Tuning an antibody against a sugar transporter subunit

The target was subunit IIA of a PTS lactose/cellobiose transporter from an unclassified Faecalibacterium. The site lay on its helices, where hydrophobic patches sit among polar and acidic side chains.

Target sequence: MDEKLLVTIFQIIGAAGSAKSNYMEAMAAAREGNFDEIDRLLKEGDDFYKEAHDIHIDLLGMQDSEEGLPTSLILIHAEDQMMSAEQTRMMAEEFIYLYKDKYGVKD

Starting antibody Fv: VH: EVQLVQSGAEVKKPGSSVKVSCKASGYNIADYAMHWVRQAPGQGLEWIGYIFAGYGLIKYAQKFQGRVTLTSDKSTSTAYMELSSLRSEDTAVYYCARGENYNFYLAVWGQGTTVTVSS VL: DIQMTQSPSSLSASVGDRVTITCRASEHISGFLSWYQQKPGKVPKLLIYNASKLHEGVPSRFSGSGSGTDFTLTISSLQPEDVATYYCQHSKDVPITFGQGTRLEIK

Nothing was measured at the bench: every structure and outcome here is a computed prediction. Antibody residues carry a VH or VL label and are numbered sequentially along each chain, while unlabelled residues belong to the target.

At the start, VH CDR-H2 and CDR-H3 gathered around F10, and the VL loops reached F48, S18, E25, E44 and E51. Each candidate was compared with the template, meaning the best design up to that point.

1. VL N50->V had a negative predicted effect. In CDR-L2, the asparagine had both rested against F48 and hydrogen bonded to S18. Valine kept the packing but has no polar group to offer the serine, which probably explains the drop. The starting design remained the template.

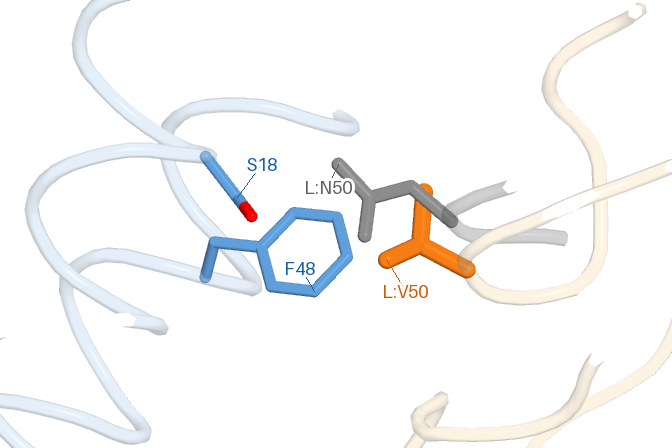
VL N50->V beside S18 and F48, with the old side chain gray, the new one orange and target residues blue. Throughout, dashed lines are the polar contacts of just the one model drawn; some don't hold up in repeat predictions, and the text doesn't count them.

2. With VH G54->S + VH N103->T + VL I96->A, computed binding went down, and the swaps were dropped. Only VH 103, in CDR-H3, had steady target contacts. Asparagine had lain against G14 and hydrogen bonded to S18, whereas threonine merely grazed F10 and G14. Looser packing may have mattered, though the other swaps could have acted indirectly.

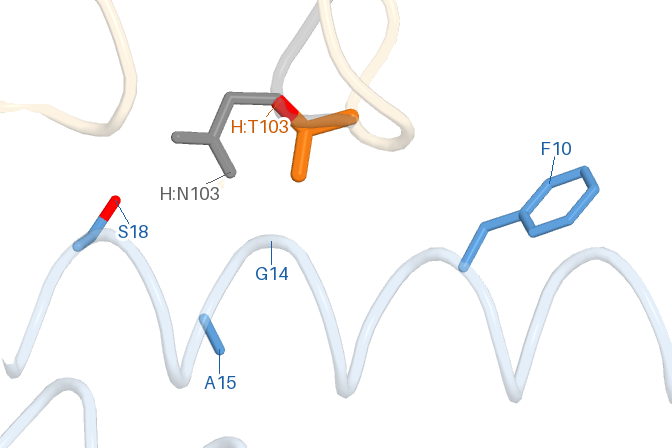
VH N103->T near F10, G14, A15 and S18.

3. VH I58->T + VH N103->H + VH F104->Y raised computed binding, and all three entered the template. Histidine gave up the S18 hydrogen bond but stayed against G14, where the lack of a side chain leaves room for a flat ring. VH Y104 brushed V7 as well as F10, and VH 58 stayed off the target. No single swap can take the credit.

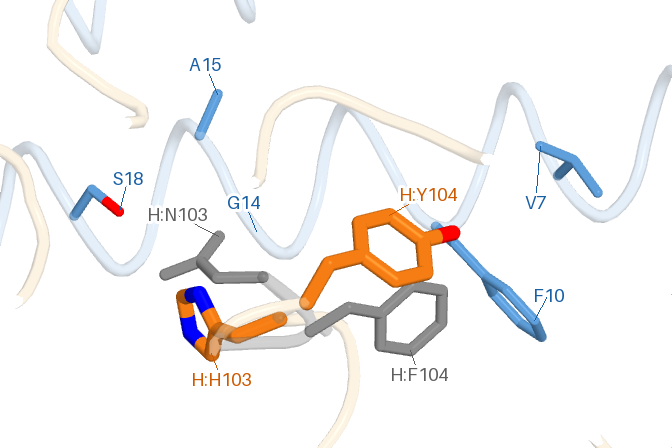
VH N103->H and VH F104->Y with V7, F10, G14, A15 and S18.

4. The predicted effect of VH Y50->D + VH Y102->H + VL F32->W was strongly negative. No reliable pose emerged, and the template stood. VH Y102 had covered F10, I13, I74 and H77, VL F32 had covered A15 and F48, and VH Y50 had skimmed V7. A smaller ring, a bulkier ring or a new charge could each have upset these largely hydrophobic contacts.

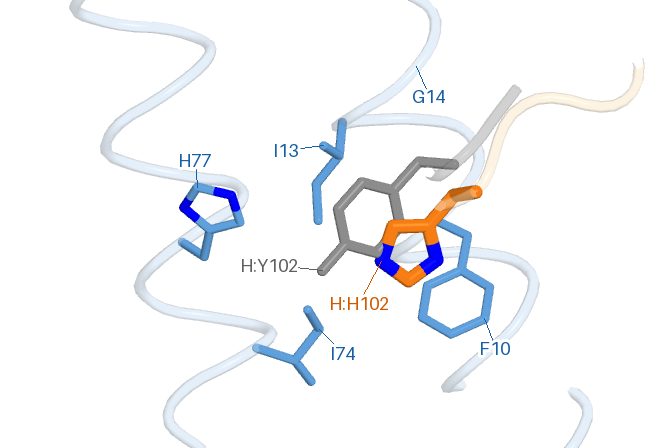
VH Y102->H, laid onto the template's pose, with F10, I13, G14, I74 and H77.

5. VH L57->G sent computed binding sharply down and was discarded. The CDR-H2 leucine had leaned on E3, and without it the complex could not be placed with confidence. One contact seems too little to explain that, so glycine may also have loosened the loop.

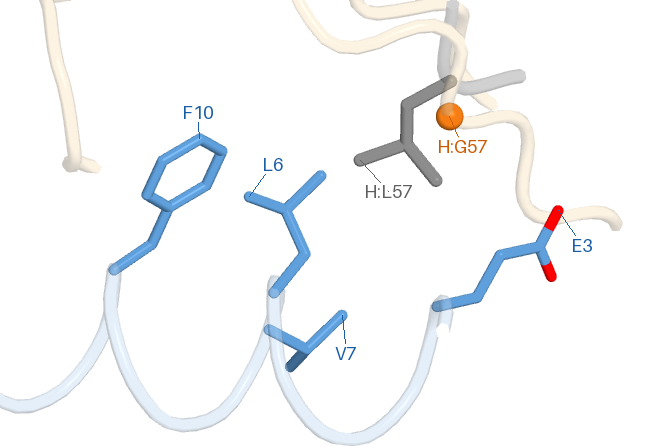
VH L57->G near E3, L6, V7 and F10.

6. For VL K53->Y, the predicted effect was large and negative, leaving the template unchanged. This CDR-L2 lysine had hydrogen bonded to N22 and lain along E25, forming a salt bridge with it. Tyrosine gave no dependable pose, suggesting that this acidic edge needed the flexible, positive side chain.

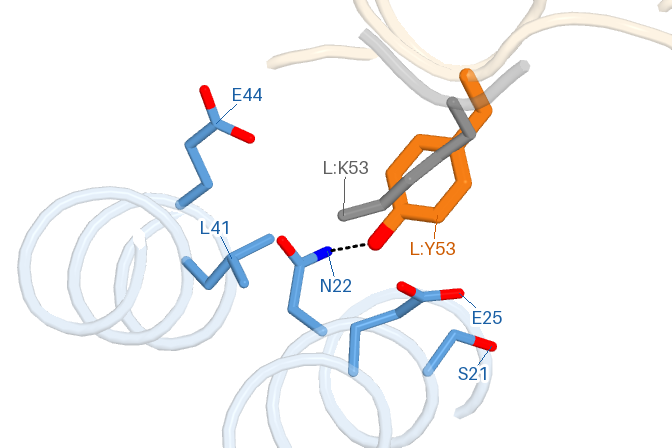
VL K53->Y among S21, N22, E25, L41 and E44.

7. Computed binding went up with VL D93->N, which joined the template. The CDR-L3 aspartate had hydrogen bonded to Q11, while asparagine only brushed it, and VH L57 regained a contact with F10. Shedding a negative charge near an acidic target plausibly outweighed the lost bond.

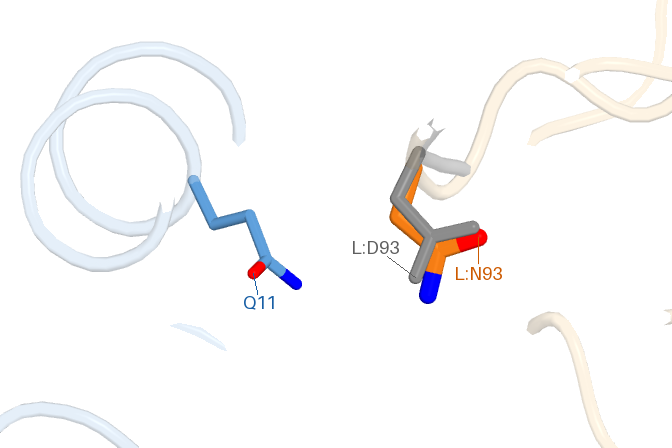
VL D93->N next to Q11.

8. VH L57->G + VL S30->N + VL K92->R had a strongly negative predicted effect and was set aside. VL N30 hydrogen bonded to E51, and VL R92 preserved the salt bridge to it. However, glycine gave up the leucine's packing on E3, V7 and F10, and nearby VH K59 lost its salt bridge to E3. Given candidate 5, the glycine was the likeliest cause.

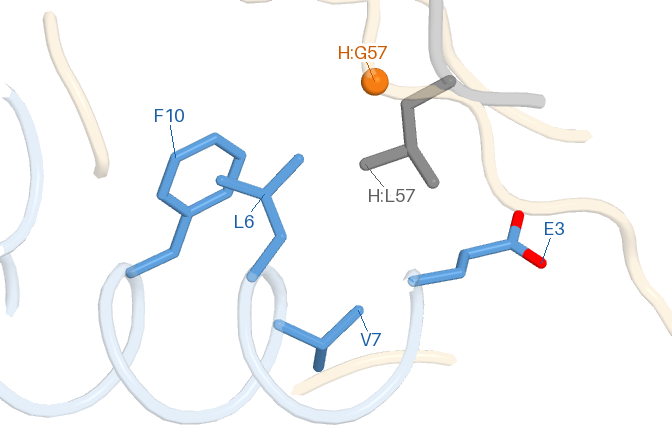
VH L57->G with E3, L6, V7 and F10.

9. After VL F32->I, computed binding fell steeply, so phenylalanine stayed. Its ring in CDR-L1 had spanned A15, F48 and E51, but isoleucine reached only F48, and VH Y102 lost I74. New hydrogen bonds from VH H103 and VL K92 evidently could not replace that broad packing.

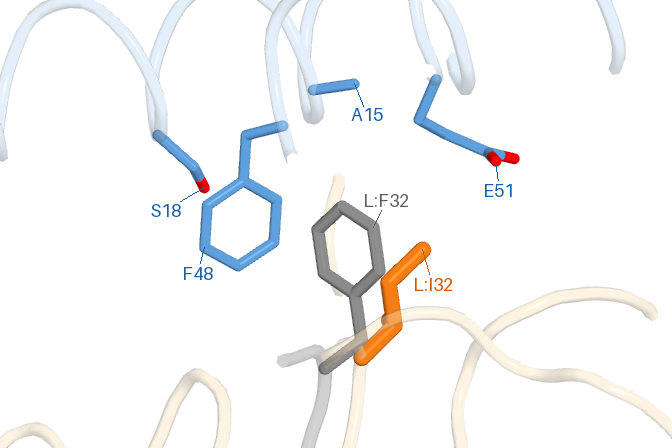
VL F32->I with A15, S18, F48 and E51.

10. The predicted effect of VH N28->T + VH F52->W + VH G56->D was positive, and this became the template. VH W52 sat against F10 as the phenylalanine had, VH 56 still only grazed E3, and VH 28 made no lasting contact. The larger ring may have covered F10 better, but the contacts do not explain the gain.

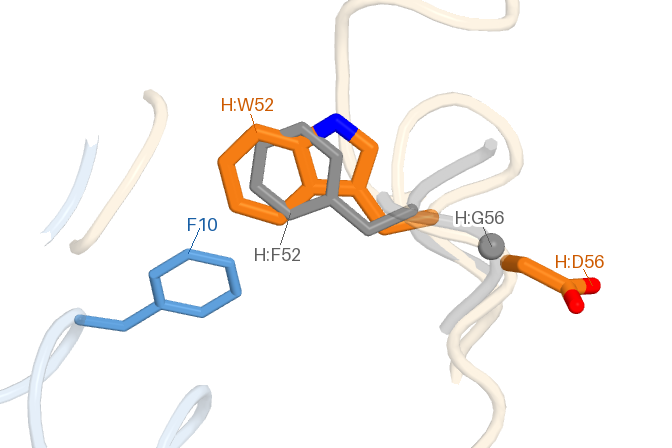
VH F52->W and VH G56->D shown with F10.

11. VH H103->N + VH A107->G + VL I96->L lowered computed binding and was not kept. Asparagine stayed against G14 and added hydrogen bonds to its backbone and to S18, while VL S52 lost one to R40. The other two positions lay off the target. Extra hydrogen bonds at VH 103 were thus no guarantee of improvement.

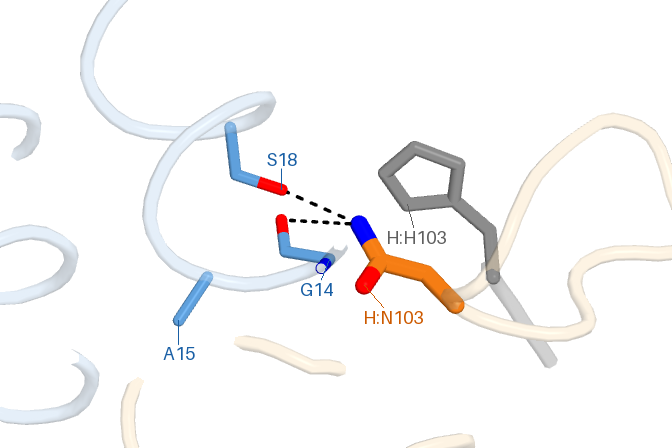
VH H103->N beside G14, A15 and S18.

12. With VH Y55->L, the predicted effect was negative, and the template kept its tyrosine. That CDR-H2 ring had touched both L6 and F10, while leucine held only F10. Hydrophobicity alone was apparently not enough without the ring's reach.

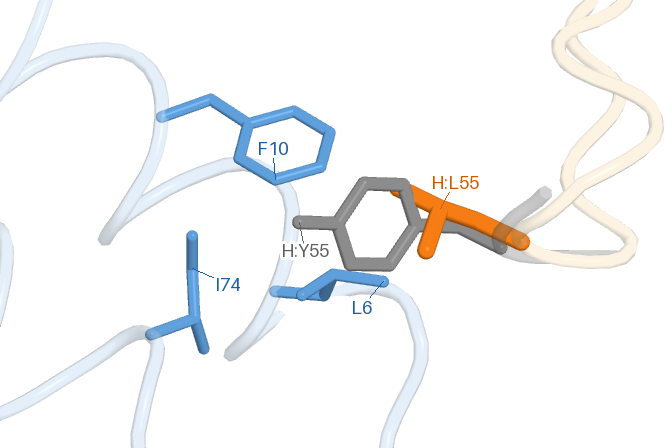
VH Y55->L near L6, F10 and I74.

13. Computed binding dropped a long way with VL G31->K + VL S52->D + VL N93->R, and none was retained. VL K31 gained a salt bridge to E44 and packing on F48, and VL R93 just skimmed Q11. But VL S52 had hydrogen bonded to both R40 and E44, and aspartate replaced those bonds with a negative charge close to E44. Repulsion there is a reasonable suspect.

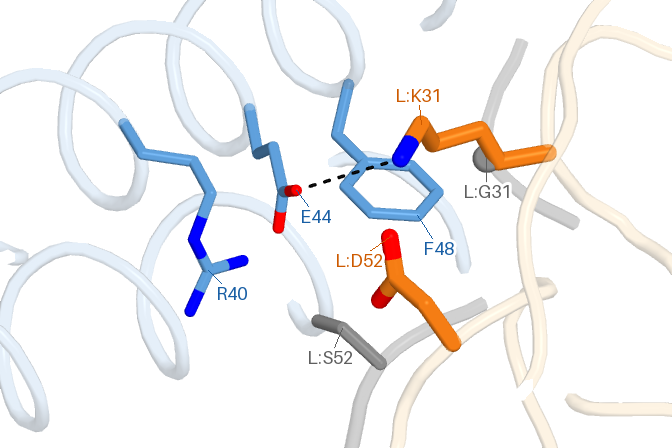
VL S52->D and VL G31->K with R40, E44 and F48.

14. VH Y50->V + VL S52->K + VL N93->L also had a large negative predicted effect, so the template held. VH 50 lost its light touch on V7, and VL L93 settled against Q11. VL K52 formed a salt bridge with E44 but brought positive charge close to R40. Although neither VL 52 swap was tested alone, either charge seemed to meet an unfriendly neighbour.

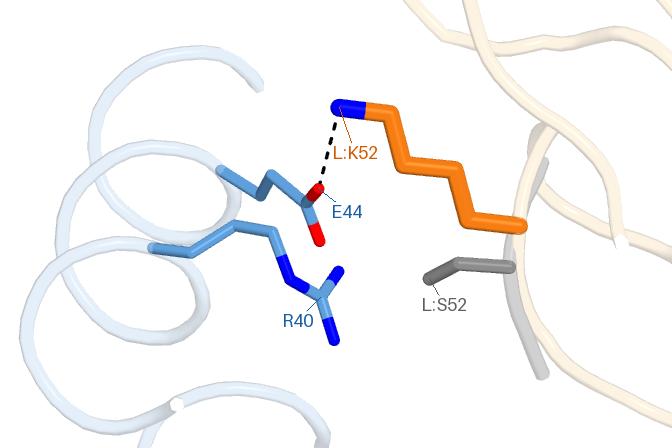
VL S52->K beside R40 and E44.

15. VH W52->F + VH A107->G + VL N93->L moved computed binding down and was left behind. VH 52 still met F10, VL 93 still brushed Q11, and VH 107 remained clear of the target. The result fits a preference for tryptophan, but the unchanged contacts cannot establish one.

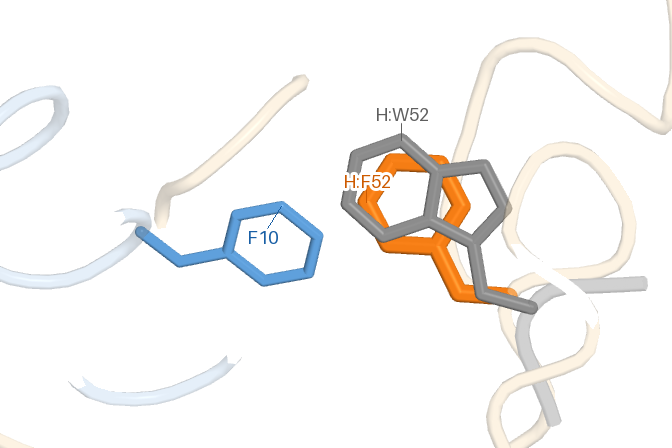
VH W52->F against F10.

16. VL F32->I, now on the newer template, had a strongly negative predicted effect and was again dropped. Isoleucine lost A15 and E51 and only just reached F48. As before, VH Y102 let go of I74, and added hydrogen bonds from VH H103 did not compensate.

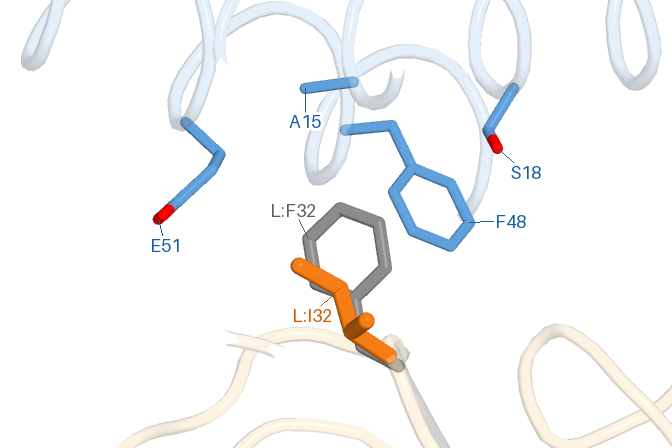
VL F32->I among A15, S18, F48 and E51.

17. Computed binding went down with VL F32->Y, and the template stayed. Tyrosine kept F48 and E51 and hydrogen bonded to the glutamate, but it lost A15, and the salt bridge from VL K92 to E51 disappeared. The hydroxyl may have shifted the ring and competed with the lysine.

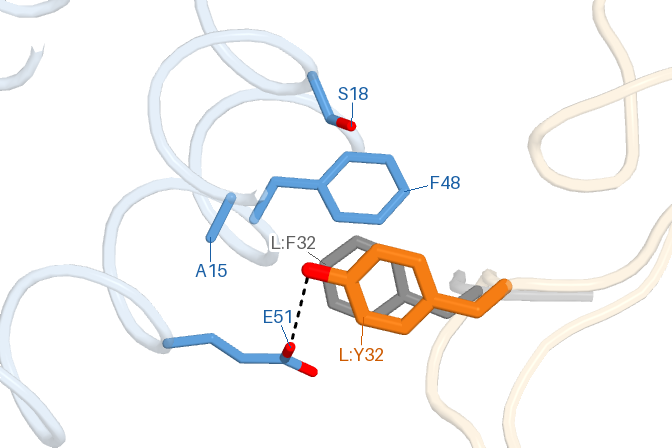
VL F32->Y alongside A15, S18, F48 and E51.

The best design was candidate 10, with a confidently modelled interface and far better predicted binding than the start. It carried VH N28->T + VH F52->W + VH G56->D + VH I58->T + VH N103->H + VH F104->Y + VL D93->N.

Final sequence: VH: EVQLVQSGAEVKKPGSSVKVSCKASGYTIADYAMHWVRQAPGQGLEWIGYIWAGYDLTKYAQKFQGRVTLTSDKSTSTAYMELSSLRSEDTAVYYCARGENYHYYLAVWGQGTTVTVSS VL: DIQMTQSPSSLSASVGDRVTITCRASEHISGFLSWYQQKPGKVPKLLIYNASKLHEGVPSRFSGSGSGTDFTLTISSLQPEDVATYYCQHSKNVPITFGQGTRLEIK

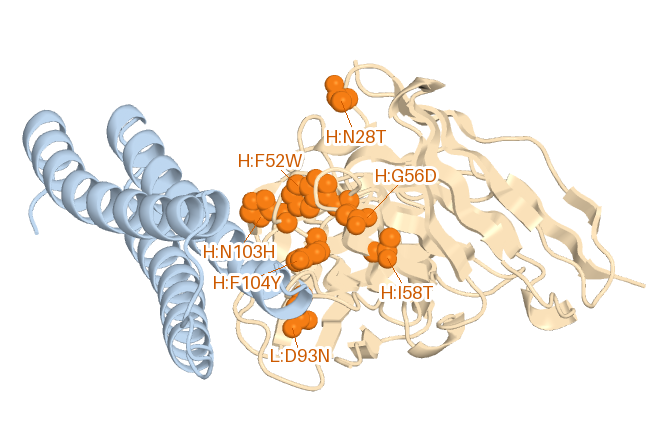
The final complex, with the target pale blue, the antibody pale orange and side chains that differ from the start as orange spheres.

For this target, the predictions favor broad hydrophobic cover of F10 and its neighbours, supplied by VH W52, Y55, L57 and Y102, and a phenylalanine at VL 32 spanning A15, F48 and E51. Histidine at VH 103 suited G14, although it and VH W52 were only ever tested alongside other swaps.

Around that packing, they favor lysines facing glutamates: VH K59 to E3, VL K53 to E25 and VL K92 to E51. Neutral polar side chains suited the remaining spots, with VL S30 at E51, VL N50 at S18, VL S52 between R40 and E44, and VL N93 near Q11. The changes to avoid are glycine at VH 57, a shorter side chain at VH 55, loss of the VL 53 lysine, probably either charge at VL 52, and trading ring packing for extra hydrogen bonds.